The target was an HPr family phosphocarrier protein from a Planctomycetota bacterium.

Target sequence: MSEEVQAEVVLKNKYGLHARPATLIAQTAKPFRSTISLEKDGTRVDAKSIFGMLTLAAESGSRLIITARGEDASEAVARLSEVIESFDVDD

Starting binder sequence: SLSEEEKEKFRKLIEELEKVKEALDEAAAGGDDDDSESSSVVASLFAQFSPVINQFDPAYQPEEVSLATFQDLADIAIELLRELLS

Predicted structure:
Amino acid sequence: MSEEVQAEVVLKNKYGLHARPATLIAQTAKPFRSTISLEKDGTRVDAKSIFGMLTLAAESGSRLIITARGEDASEAVARLSEVIESFDVDD
Amino acid sequence: SLSEEEKEKFRKLIEELEKVKEALDEAAAGGDDDDSESSSVVASLFAQFSPVINQFDPAYQPEEVSLATFQDLADIAIELLRELLS
Repeated sequence: MSEEVQAEVVLKNKYGLHARPATLIAQTAKPFRSTISLEKDGTRVDAKSIFGMLTLAAESGSRLIITARGEDASEAVARLSEVIESFDVDD
Repeated sequence: SLSEEEKEKFRKLIEELEKVKEALDEAAAGGDDDDSESSSVVASLFAQFSPVINQFDPAYQPEEVSLATFQDLADIAIELLRELLS
């Protein structure tokens, strides 16, 4: 049974988790076999759901927790962390 | 880039969502005392809403919400589709 993997990231782009960043996160998450969630202030959503992520209403500076469970969970968390940390500050 | 078929599909989804949003706004603005009738209308609207979302976001797991939250979700969905079209 695969272990759960977590990482914390801070959303640094100016306009937060709007449609463009949410789409990129979902596109990045979809190829992984793991279940992947994104959490803000205790509220969890599926990282493969654009609409789900938009409902977090995460603003710039929000602290997010990425959680993945499955055989590729470690790779999923690492890749999503990289993507979120690479968002253009002006986006 | 989107094909013409995909663009037409999204325009139709926006039209459906706008009708849902108008009905939701009417329910909220009416100030009706009849919660049972309003609750039935909102539930019916949510049954229309969630399959529309799943057409472009299959991973979404719909759960019924308050009227105010539903108004917000409808706005978000319309804006998302408009951004995908632009």

All structures and effects described here came from computation, and none was measured in an experiment.

The first variant combined three substitutions in the binder: I53K, Y60F and E83S. I53, in helix 2, and Y60, in the following loop, both lay against target F51, while E83 in helix 3 only grazed target A19. The variant was a poorer predicted binder than the starting design, which remained the baseline. It could not be placed on the target with confidence. A charged lysine beside a phenyl ring was a plausible liability, but its effect could not be separated from the other two.

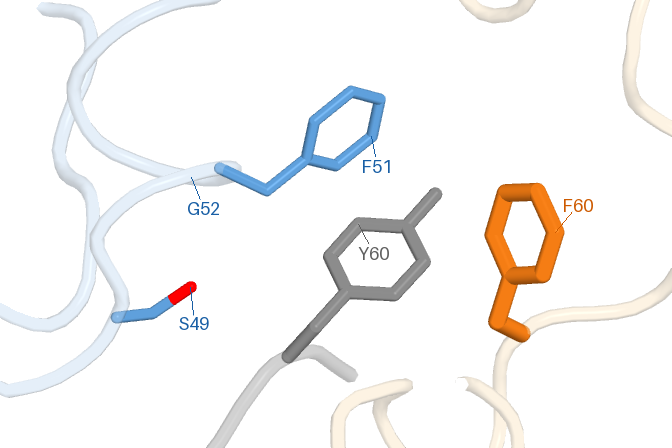
Y60F near target S49, F51 and G52, with the variant overlaid on the earlier pose; close-ups show the old side chain in gray, the new one in orange and target residues in blue. These views use one predicted model apiece and draw its polar contacts as dashes; the text counts only contacts that most of the models share.

Y60L, made alone, exchanged the aromatic loop residue touching target F51 for a branched aliphatic one. The result was a poorer predicted binder with no reliable pose, and it was set aside. Leucine is hydrophobic but lacks a broad, flat face, which suggested that shape mattered at this position.

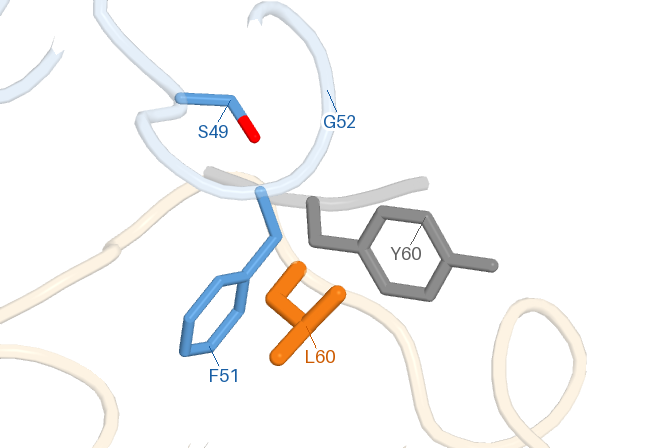
Y60L beside target S49, F51 and G52.

L73F enlarged a residue in binder helix 3 that rested against target F51 and T55. This variant was also a poorer predicted binder, so L73 stayed. No dependable arrangement of the complex emerged, perhaps because a rigid ring did not fit the space that leucine had occupied.

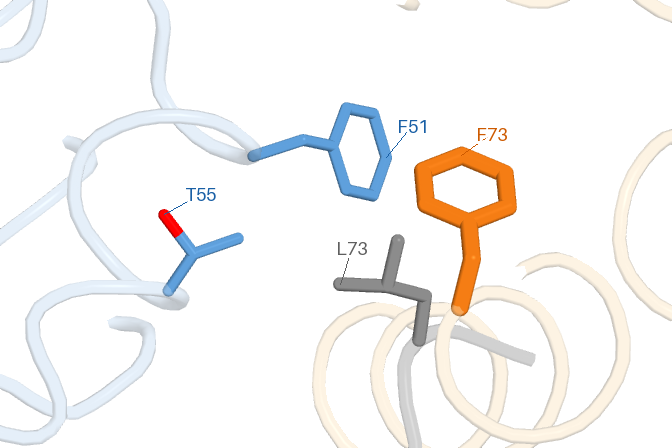
L73F with target F51 and T55.

D72N removed a negative charge from the neighboring position in helix 3, where the aspartate had no persistent contact with the target. The substitution gave a better predicted binder, which became the baseline. N72 made no lasting contact either, so the contacts did not account for the gain.

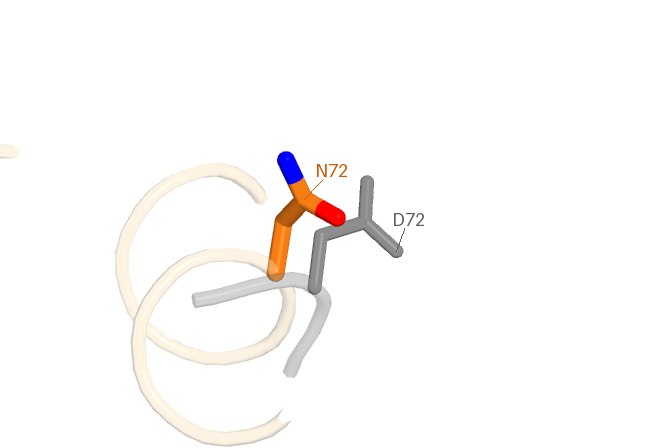
D72N, with no target residue near enough to be shown.

E63R reversed the charge of a residue in the loop between binder helices 2 and 3. The glutamate had not engaged the target in any consistent way. The variant was a far better predicted binder and was carried forward. R63 reached target T43 and T55, and it hydrogen-bonded to both the side chain and the backbone of T55. Arginine suits such a site because its long chain ends in several hydrogen-bond donors.

The rest of the interface shifted as well. Binder F56 met target F51, binder V65 met target T55, and binder Y60 formed a backbone hydrogen bond with target S49. Meanwhile binder F49, L73 and L80 lost touch with target F51, T55 and A19, respectively. The arginine probably anchored the loop and settled the binder into a somewhat different position.

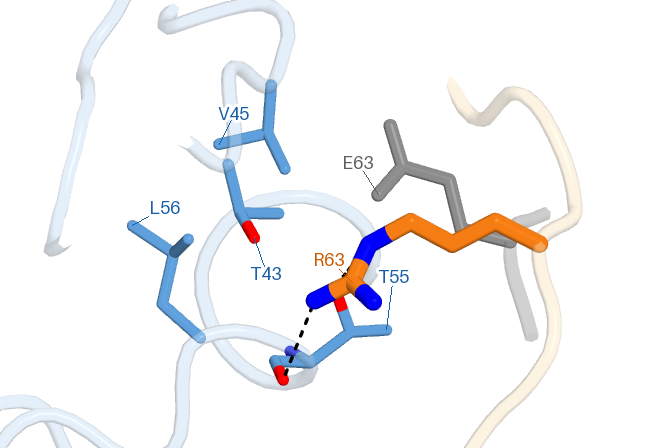
E63R among target T43, V45, T55 and L56, with the old binder overlaid on the new pose.

The next variant carried V20I, Y60F and V65I. V20, in binder helix 1, had no regular target partner. In the loop, Y60 touched target F51 and G52 and made its backbone hydrogen bond with target S49, while V65 lay against target T55. Together the substitutions produced a better predicted binder, and all three entered the baseline. F60 and I65 kept the contacts of their predecessors, I20 gained none, and binder R63 slipped away from target T43. A slightly more hydrophobic loop may have fitted better, although no single substitution could be credited. The tyrosine hydroxyl was evidently dispensable in this setting.

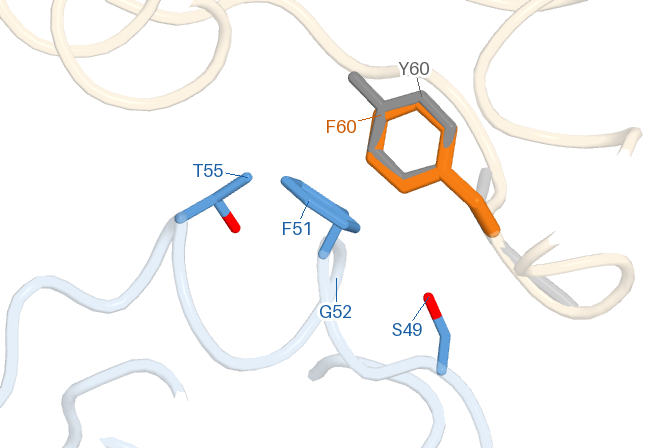
Y60F next to target S49, F51, G52 and T55.

R63I put a short hydrophobic side chain in place of the binder arginine that hydrogen-bonded to target T55. This made a far poorer predicted binder, and the arginine was retained. I63 merely brushed target T43, V45 and T55. Its side chain could form no hydrogen bonds, and such light nonpolar contact was apparently no replacement for them.

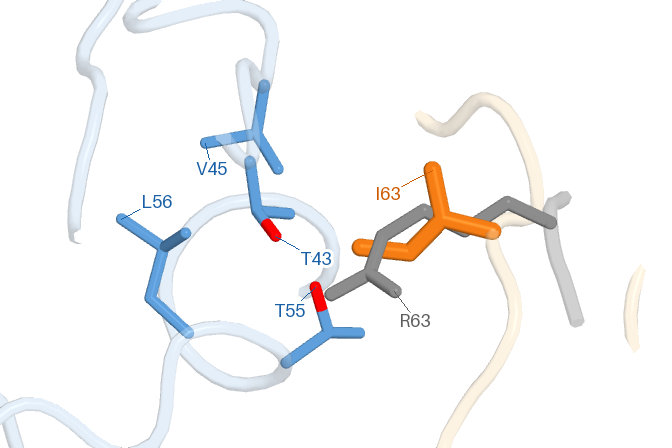
R63I with target T43, V45, T55 and L56.

S44E, A59N and L80F were then introduced together. S44 in binder helix 2 had no stable target contact, A59 in the loop touched target K48 and S49, and L80 in helix 3 touched target F51. The variant was a comparable predicted binder, and the baseline did not change. N59 kept the alanine's contacts and added a hydrogen bond to target D46, F80 lay against target I50 instead of F51, and E44 found no partner. Binder R63 regained target T43, but binder D57 no longer nestled against target I50 and binder L73 left target F51. Gains and losses may have canceled.

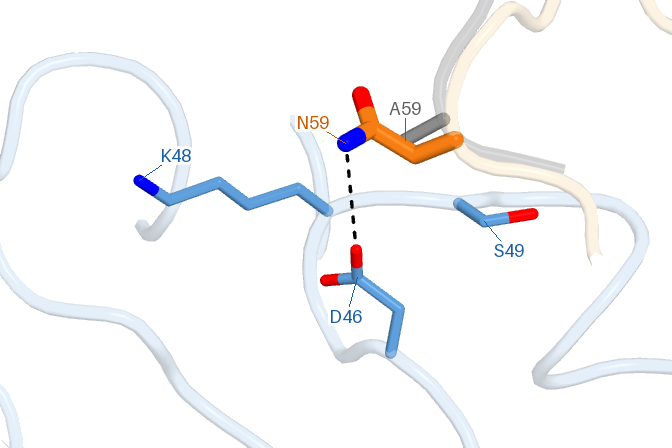
A59N alongside target D46, K48 and S49.

Another variant combined F60N, I76L and L80R. All three original binder residues touched target F51; F60 also contacted target G52 and S49, and I76 in helix 3 reached target L54. It proved a far poorer predicted binder and was discarded. Its placement on the target was uncertain. Two hydrophobic neighbors of target F51 had become polar or charged at once, a likely cause, though the individual contributions were unresolved.

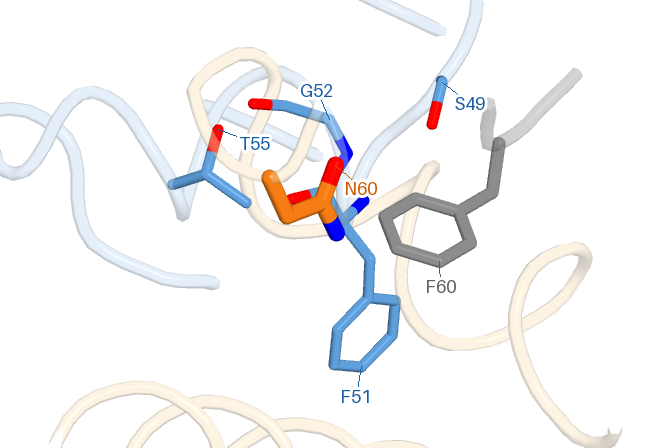
F60N near target S49, F51, G52 and T55, with the variant overlaid on the earlier pose.

D57H, L73R and I76V altered both the binder loop and helix 3. D57 sat against target S49, I50 and F51, hydrogen-bonding to S49 and to the backbone of the other two. L73 and I76 both touched target F51 and L54. The combination was a far poorer predicted binder, gave no trustworthy pose and was dropped. Histidine may have disrupted the aspartate's hydrogen bonds, or arginine may have been unwelcome on the hydrophobic surface.

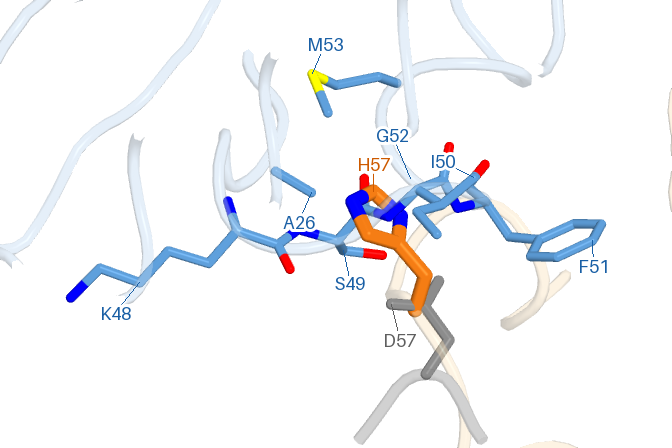
D57H near target K48, S49, I50, F51 and G52, with the variant overlaid on the earlier pose.

D57R changed only that aspartate, with its hydrogen bonds to target S49, I50 and F51. Again the outcome was a far poorer predicted binder without a convincing pose, and D57 was kept. Target I50 and F51 lie at the start of a helix, where exposed backbone NH groups readily donate hydrogen bonds to a carboxylate. Aspartate probably capped this helix end, a role that a long, positively charged donor could not fill.

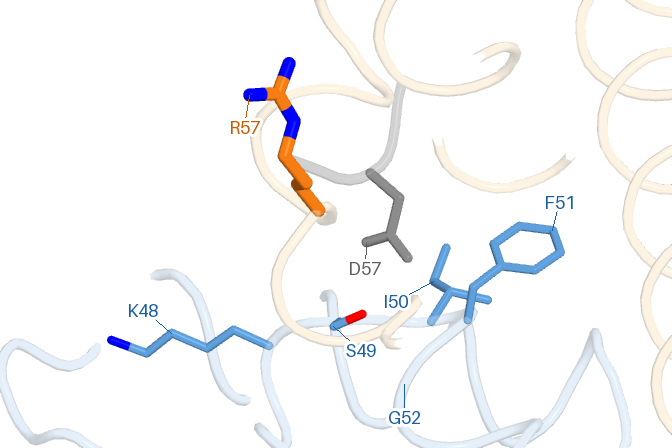
D57R near target K48, S49, I50, F51 and G52, with the variant overlaid on the earlier pose.

A59N and L80F were revisited, this time with I76V. In the baseline, binder A59 touched target K48 and S49, I76 touched target F51 and L54, and L80 touched target F51. This variant was a better predicted binder and became the new baseline. N59 again hydrogen-bonded to target D46, V76 preserved the isoleucine's contacts, and F80 now spanned target I50 and F51. Binder T69 and L73 also reached target T55, and binder R63 returned to target T43.

The smaller valine may have made room for the phenylalanine one helical turn away. However, the earlier variant with A59N and L80F had also contained S44E, so the difference could not be assigned to I76V alone.

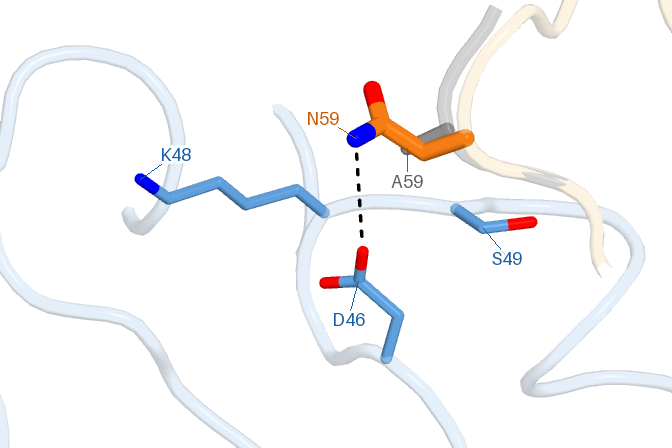
A59N with target D46, K48 and S49.

Q55Y placed an aromatic ring in binder helix 2, at a position with no sustained target contact. The variant was a poorer predicted binder and was not adopted. Y55 did not engage the target, and binder F80 lost its contact with target F51. Any effect was presumably indirect, and the contacts left its cause unclear.

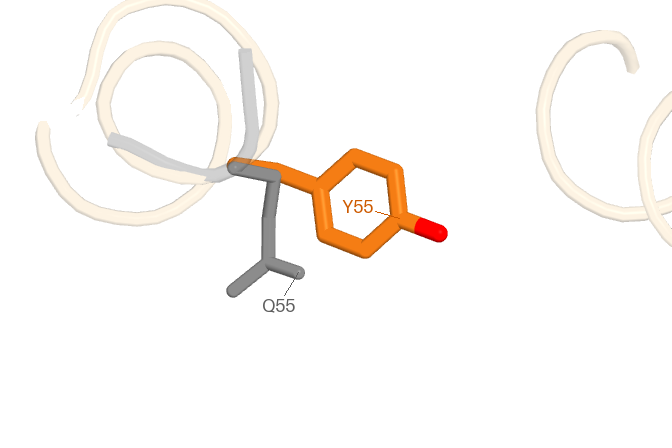
Q55Y, with no target residue close enough to appear.

F60L, R63H and I65Q changed three residues of the binder loop. F60 lay on target F51 and G52 with a backbone hydrogen bond to target S49, R63 touched target T43 and hydrogen-bonded to target T55, and I65 rested against that same threonine. A far poorer predicted binder resulted, with no well-defined pose, and the baseline stood. The loop had lost an aromatic ring, a long donor and a hydrophobic contact, any of which could have contributed.

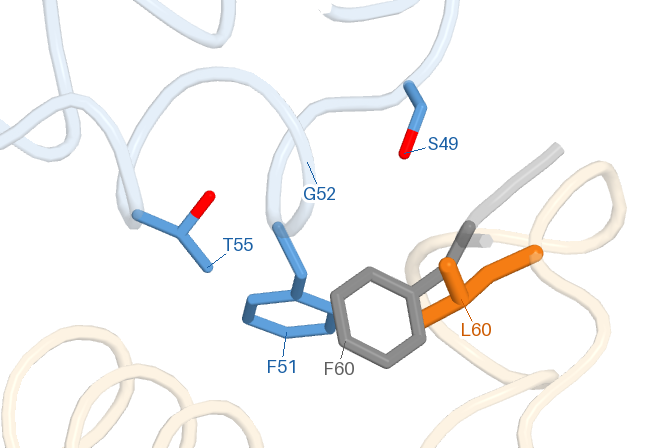
F60L beside target S49, F51, G52 and T55.

R63E restored the binder's original glutamate in place of the arginine that engaged target T43 and T55. The reversion was a poorer predicted binder and was rejected. As before, E63 made no persistent contact. A carboxylate cannot donate a hydrogen bond to a backbone carbonyl, which supported the view that this site called for a donor.

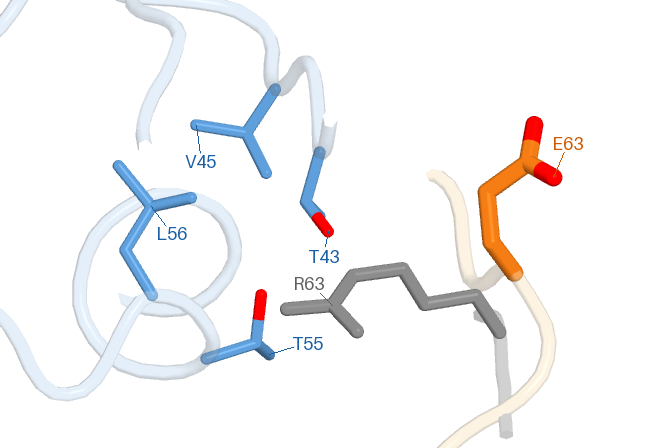
R63E among target T43, V45, T55 and L56.

A77W greatly enlarged a residue in binder helix 3 that touched target F51. The variant was a far poorer predicted binder, so the alanine remained. W77 still contacted target F51, binder F80 gained target A19 and L54, and binder L81 reached target F51. Binder R63, however, lost target T43 and its hydrogen bonds to target T55. The bulky indole probably shifted the binder, adding hydrophobic contact along the helix at the expense of the loop's polar anchor.

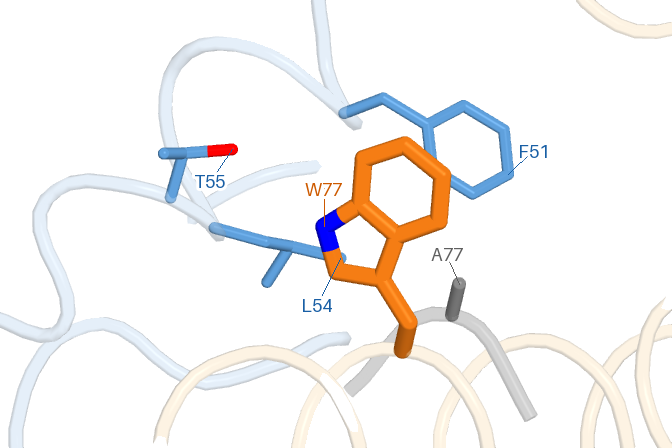
A77W with target F51, L54 and T55, with the old binder overlaid on the new pose.

F56Y, N59T and R63N were made together. F56, at the end of binder helix 2, touched target F51. N59 hydrogen-bonded to target D46 and lay against target K48 and S49, while R63 engaged target T43 and T55. This was a far poorer predicted binder that could not be positioned reliably, and it was not kept. The shorter side chains at 59 and 63 may have failed to reach their partners, although the added hydroxyl at 56 could also have interfered.

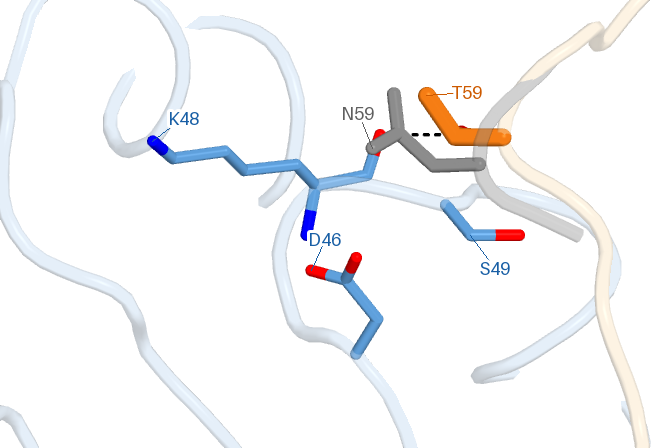
N59T beside target D46, K48 and S49.

R63Q replaced the same binder arginine, in contact with target T43 and T55, with a neutral hydrogen-bond donor. It yielded a poorer predicted binder, leaving the baseline unchanged. Q63 kept a hydrogen bond to target T55 but lost the one to its backbone and the contact with target T43. Glutamine seemed able to do only part of the arginine's job.

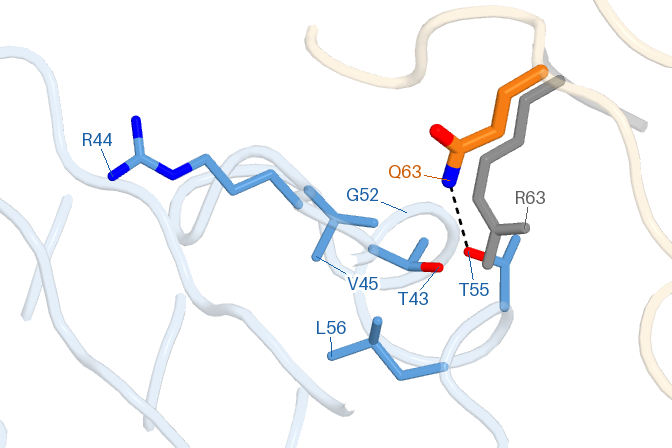
R63Q near target T43, V45, T55 and L56.

The best design overall was therefore the baseline established by A59N, I76V and L80F, which also carried V20I, Y60F, E63R, V65I and D72N. It was a far better predicted binder than the starting design, and its interface was modelled with confidence.

Final binder sequence: SLSEEEKEKFRKLIEELEKIKEALDEAAAGGDDDDSESSSVVASLFAQFSPVINQFDPNFQPREISLATFQNLADVAIEFLRELLS

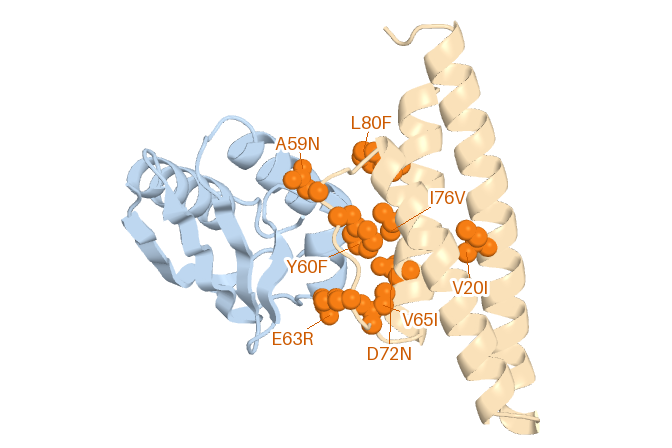
The final complex, with the target in pale blue, the binder in pale orange and side chains that differ from the start as orange spheres.

The predictions favored a binder that surrounded target F51 with nonpolar side chains of well-matched size. Binder I53, F56, F60, V76, A77 and F80 formed this cluster, with F80 extending it to target I50, and L73 and V76 to target L54. Position 60 did best with an aromatic ring, position 73 with leucine rather than phenylalanine, and position 77 with alanine rather than tryptophan. Binder I65, T69 and L73 lay against target T55.

Around this cluster, the predictions favored specific polar groups in the binder loop. The best-supported were aspartate at 57, for target S49 and the backbone of I50 and F51, and arginine at 63, for the side chain and backbone of target T55. Asparagine at 59 added a hydrogen bond to target D46, though its benefit was never isolated. The changes to avoid, by these predictions, were replacing D57 or R63, crowding the contact face of helix 3 with bulk and, on the evidence of combined substitutions only, putting charged side chains into the cluster around target F51.